# Shaping a minibinder for SH3 domain-binding glutamic acid-rich-like protein 1

A phenylalanine, the only one in the site considered here, sits in a helix of the target, SH3 domain-binding glutamic acid-rich-like protein 1. The site also takes in strand and loop residues, including acidic, basic and small nonpolar ones. The binder is a 71-residue minibinder with two helices. All structures and binding effects below are computed predictions, and none is an experimental measurement.

Target sequence: MGPSLPSHPGHAPFSGRLRPLLAPSHAHPPQSLHQPPRMGIKVYIASSSCSTAMKKQQQDVLGFLEANKIEFEEIDIAANEENRKWMRENVPKESRPATGNPLPPRIFNDSRYLGDYEAFFEARENNAVYAFLGLTAPPGSKEAEALAKQQA

Starting binder: SERRRRRILRWLERRIRFLKRLINPVIQFLLRFQRQYPNAQQNPIYQRYQRFLQALLQIKVRYKRRYRRLA

Each trial makes one substitution in the best design so far and is compared with that design. At the outset, the model cannot place the binder on the target with confidence.

## Trial 1: Q58Y

What does Q58Y, in the binder's second helix, do?

Prediction: The substitution is neutral. Tyrosine offers a broad aromatic surface in place of an amide, but the binder's position stays uncertain. Q58 is kept.

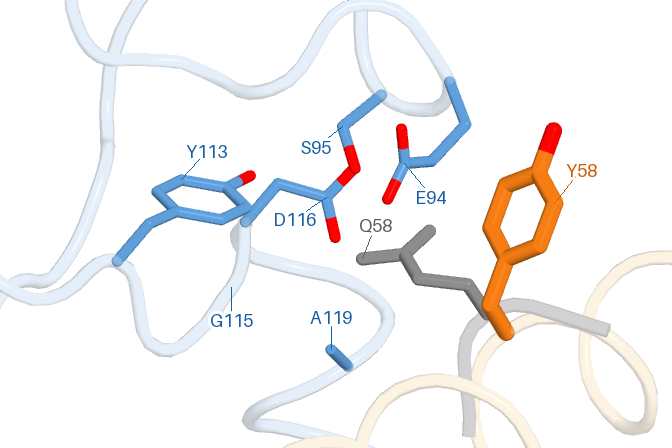
Q58Y near target E94, Y113 and D116, with the old side chain gray, the new one orange and target residues blue. Each close-up shows one of several predicted models, with close polar atoms joined by dashes; a bond that most other predictions lack is treated as absent in the text.

## Trial 2: R32E

What happens when R32E reverses a charge in the first helix?

Prediction: Predicted affinity is essentially unchanged. Neither charge yields a reliable binding mode, so R32 stays.

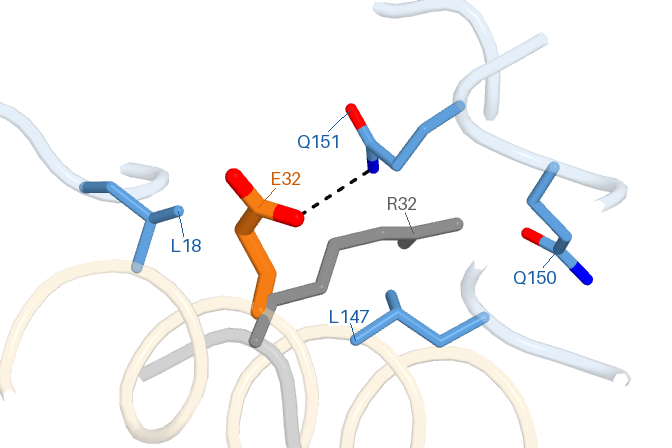
R32E with target L147, Q150 and Q151.

## Trial 3: F52L

How does the binder respond to F52L in the second helix?

Prediction: The predicted effect is negligible. Leucine keeps the position hydrophobic without the ring, and the complex remains poorly defined. F52 is retained.

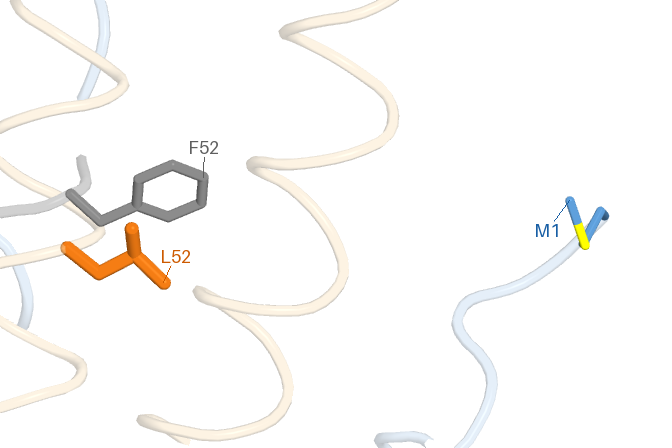
F52L with target M1.

## Trial 4: L57Q

What follows from L57Q, also in the second helix?

Prediction: The variant underperforms in silico. Neither version docks convincingly, so contacts cannot explain the loss, though the polar amide may be displacing useful hydrophobic surface. L57 stays.

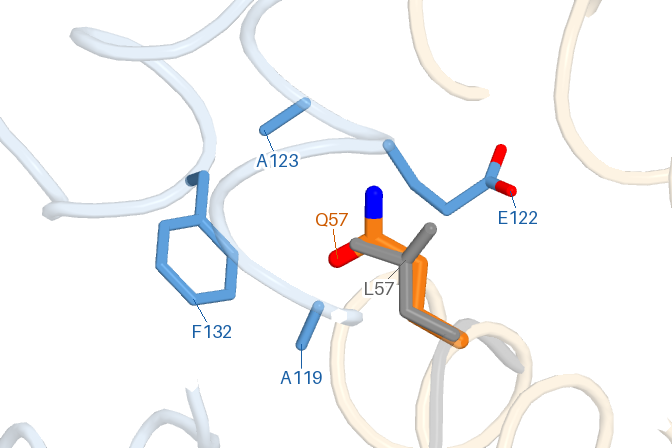
L57Q with target A119, E122, A123 and F132, the old binder overlaid on the new pose.

## Trial 5: R32Y

How does R32Y, placing an aromatic ring in the first helix, compare?

Prediction: It is predicted to be neutral. Like glutamate, tyrosine at this position leaves the binder's placement unresolved. Arginine remains.

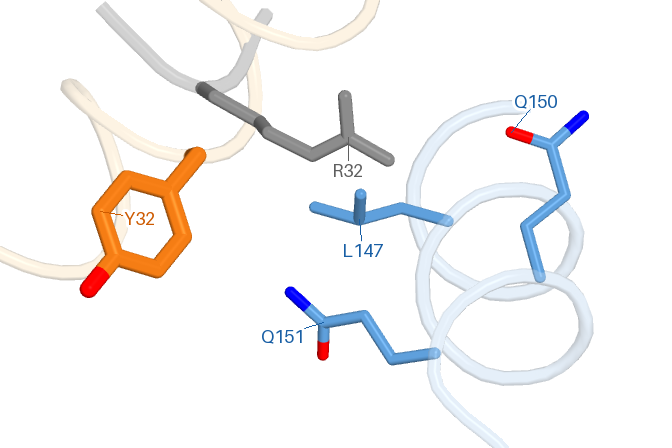
R32Y with target L147, Q150 and Q151.

## Trial 6: V61K

What is the effect of V61K in the second helix?

Prediction: Predicted affinity decreases. A compact nonpolar side chain gives way to a long, charged one, which may suit this spot less well, but there are no dependable contacts to confirm that. V61 is kept.

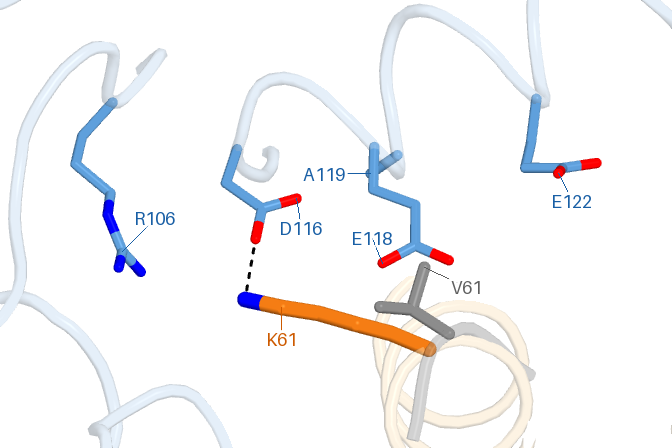
V61K with target D116, E118, A119 and E122.

## Trial 7: L53E

What does L53E do in the second helix?

Prediction: The substitution is predicted to be deleterious. With the pose uncertain before and after, the cause is open. Charging a hydrophobic position could disturb either the binder's own packing or a potential binding face. L53 stays.

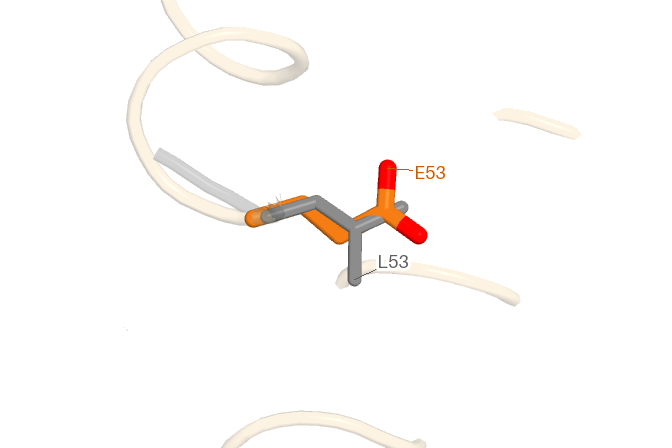
L53E, with the old binder overlaid on the new pose and no target residue close enough to draw.

## Trial 8: L22M

How does L22M in the first helix fare?

Prediction: The two designs are about level by the score. Methionine is a more flexible hydrophobic residue of similar size, and no clear binding mode emerges. L22 is retained.

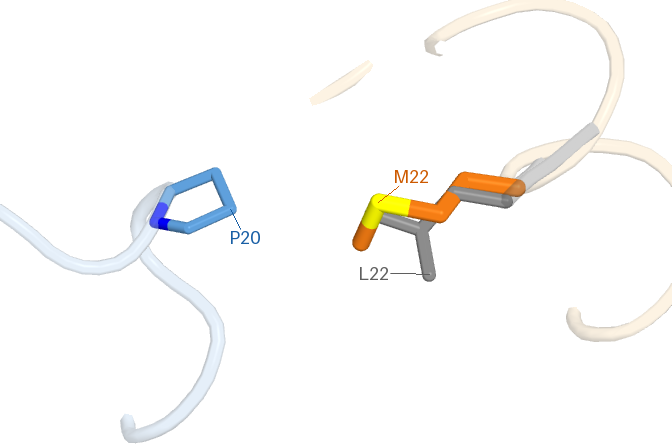
L22M with target P20, the old binder overlaid on the new pose.

## Trial 9: K20R

What comes of K20R in the first helix?

Prediction: Predicted affinity hardly moves. Arginine preserves the positive charge and adds hydrogen-bonding capacity, yet the binder still has no settled position. K20 stays.

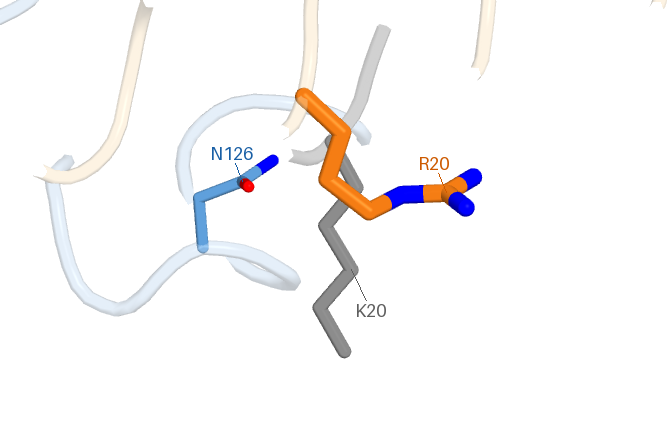
K20R with target N126.

## Trial 10: N24K

What happens when N24K adds a charge to the first helix?

Prediction: The predicted effect is neutral. Lysine generally suits a helix better than asparagine, but the complex stays ill defined. N24 is kept.

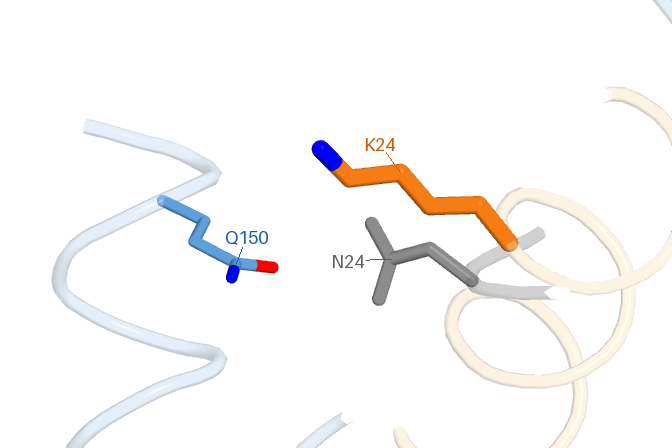
N24K with target Q150.

## Trial 11: Q54R

How does the binder respond to Q54R in the second helix?

Prediction: Predicted affinity increases sharply, and this becomes the best design so far. The previously unplaced binder now has a confident pose. Its R54 packs against target L114 and F132 and hydrogen-bonds to the backbone of F132.

Arginine plausibly fits because it does two jobs: its long stem covers nonpolar surface, while its tip can donate a hydrogen bond to a backbone carbonyl. Glutamine can also donate, but has less reach. The gain comes despite the nearby positive charge of target R112.

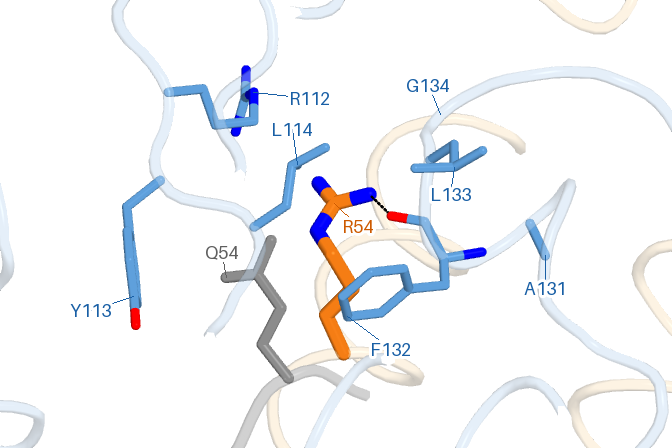
Q54R with target R112, L114 and F132.

## Trial 12: V61E

What does V61E in the second helix do to this design?

Prediction: The predicted effect is strongly negative. Binder V61 packs against target E118 and E122, and with glutamate in its place the model can no longer position the binder reliably.

Repulsion between acids is a likely contributor. Lysine also underperformed here in the starting design, however, so the broader inference is that this position prefers compact, nonpolar packing to either charge. V61 stays.

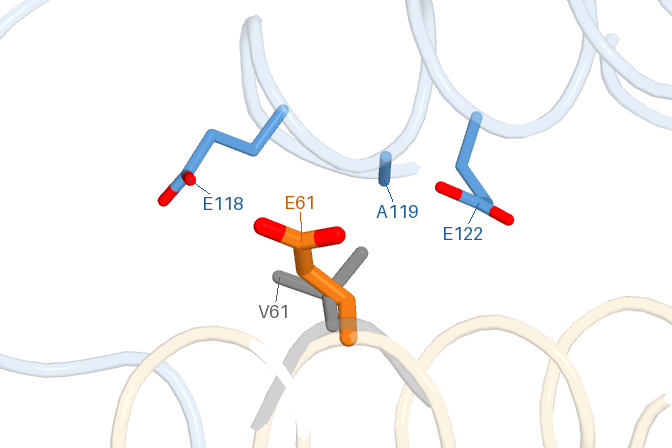
V61E with target E118, A119 and E122, the variant overlaid on the earlier design's pose.

## Trial 13: I23T

What is the effect of I23T in the first helix?

Prediction: The variant is far inferior by the score. Binder I23 only grazes target N126, yet with threonine the pose becomes uncertain.

So light a contact does not explain so large a loss. The smaller, more polar residue may weaken the helix or its packing within the binder. I23 is retained.

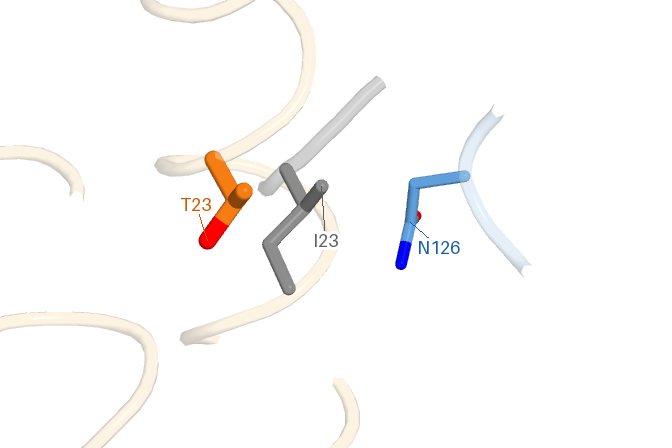
I23T with target N126.

## Trial 14: L57I

How does L57I in the second helix compare?

Prediction: It outperforms in silico and becomes the best design so far. Leucine packs against target E122 and A123, and isoleucine keeps those contacts while also reaching A119. The pose shifts: binder Q58 gains a hydrogen bond to the backbone of target L114, and binder I27 loses contact with target N126.

The isomers differ in shape, and branching nearer the backbone may fit better against the small alanines. Together with the earlier loss on L57Q, this suggests a nonpolar position where shape matters.

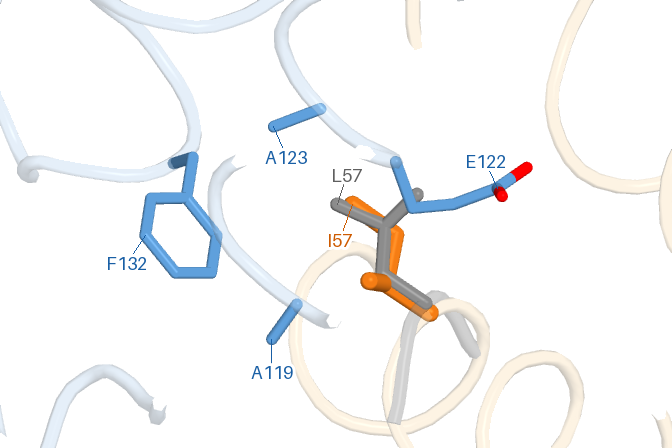
L57I with target A119, E122, A123 and F132, the old binder overlaid on the new pose.

## Trial 15: P25L

What follows from P25L in the first helix?

Prediction: The substitution is predicted to be neutral. Neither residue makes a consistent contact with the target. Removing a proline can relax a helix, and binder I23 and I27 now pack against target N126, but these contacts bring no clear predicted benefit. P25 stays.

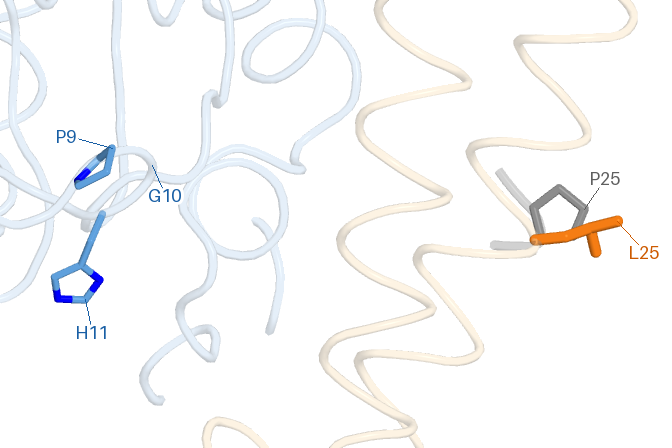
P25L with target P9, G10 and H11.

## Trial 16: I27L

What comes of I27L in the first helix?

Prediction: The substitution is predicted to be beneficial and is carried forward. Isoleucine packs against target A128, while leucine contacts both A128 and E143. Elsewhere, binder I23 packs against target N126, and binder I57 reaches target F132. Binder Q41 trades packing on target L135 for a hydrogen bond to the G134 backbone, and binder L53 loses contact with target A131.

Leucine branches farther from the backbone, which may help it span this patch, although the adjustments elsewhere could share the credit. The preference is opposite to that at position 57, so the choice of isomer appears to depend on the local surface.

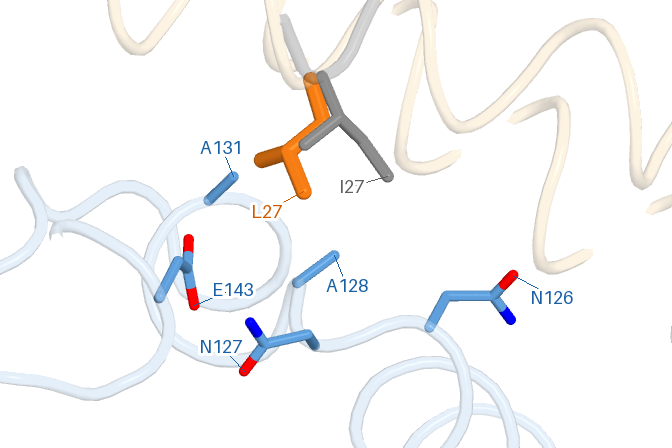
I27L with target N126, A128 and E143, the old binder overlaid on the new pose.

## Trial 17: R54M

How does R54M in the second helix fare?

Prediction: Predicted affinity decreases steeply. Methionine still packs against target L114 and F132 and removes the like-charge pairing with R112, but the hydrogen bond to the F132 backbone disappears. Binder R32 and Y46 lose their packing on target L147 and T136, respectively. Binder Q50 switches its backbone partner from target L135 to A131, and binder Q34 and Q41 gain hydrogen bonds to the target loop at L135 and T136.

Packing alone seems insufficient here. Glutamine offers a donor and methionine a nonpolar chain, but of the residues tried, only arginine combines a donor with long reach. R54 is kept.

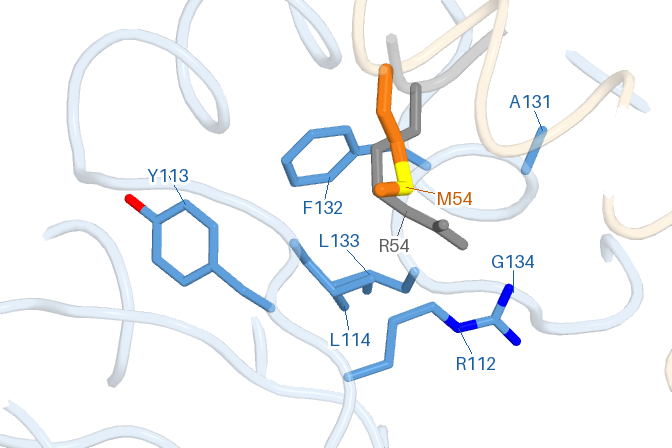
R54M with target R112, L114 and F132.

## The resulting design

The best design overall carries Q54R, L57I and I27L. It is far superior to the start by the score, and its interface is predicted with confidence.

Final binder: SERRRRRILRWLERRIRFLKRLINPVLQFLLRFQRQYPNAQQNPIYQRYQRFLRALIQIKVRYKRRYRRLA

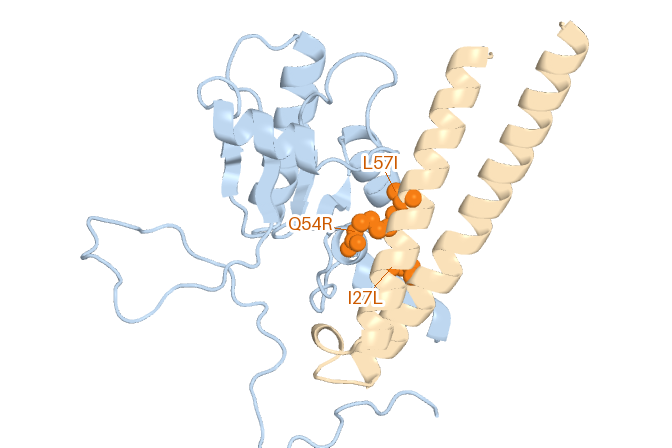
The final complex, with the target pale blue, the binder pale orange and the side chains that differ from the start as orange spheres.

## What this target wants from a binder

The predictions favor arginine at binder position 54 above all, lying against target L114 and F132 and hydrogen-bonding to the F132 backbone. Along the same helix, they favor branched nonpolar residues: I57 against target A119, E122, A123 and F132, and V61 against target E118, A119 and E122. In the first helix, they favor leucine at 27, against target A128 and E143, and isoleucine at 23, beside target N126.

Other modelled contacts surround these. Binder K60, K64, R65 and R68 form salt bridges with the acidic patch of target D116, E118 and E122. Binder Q34, Q41, Q50 and Q58 hydrogen-bond to the target's backbone, while binder L31, R32 and R35 pack against target L147. Most of these positions were never varied, and 32 and 58 only before the pose was defined, so their individual importance is unknown.

The predictions disfavor glutamine or methionine at binder position 54, either charge at 61, glutamine at 57, glutamate at 53 and threonine at 23. Charge alone is a poor guide to this site: in the model, valine does best beside the target's glutamates, and arginine does best beside the target's own arginine.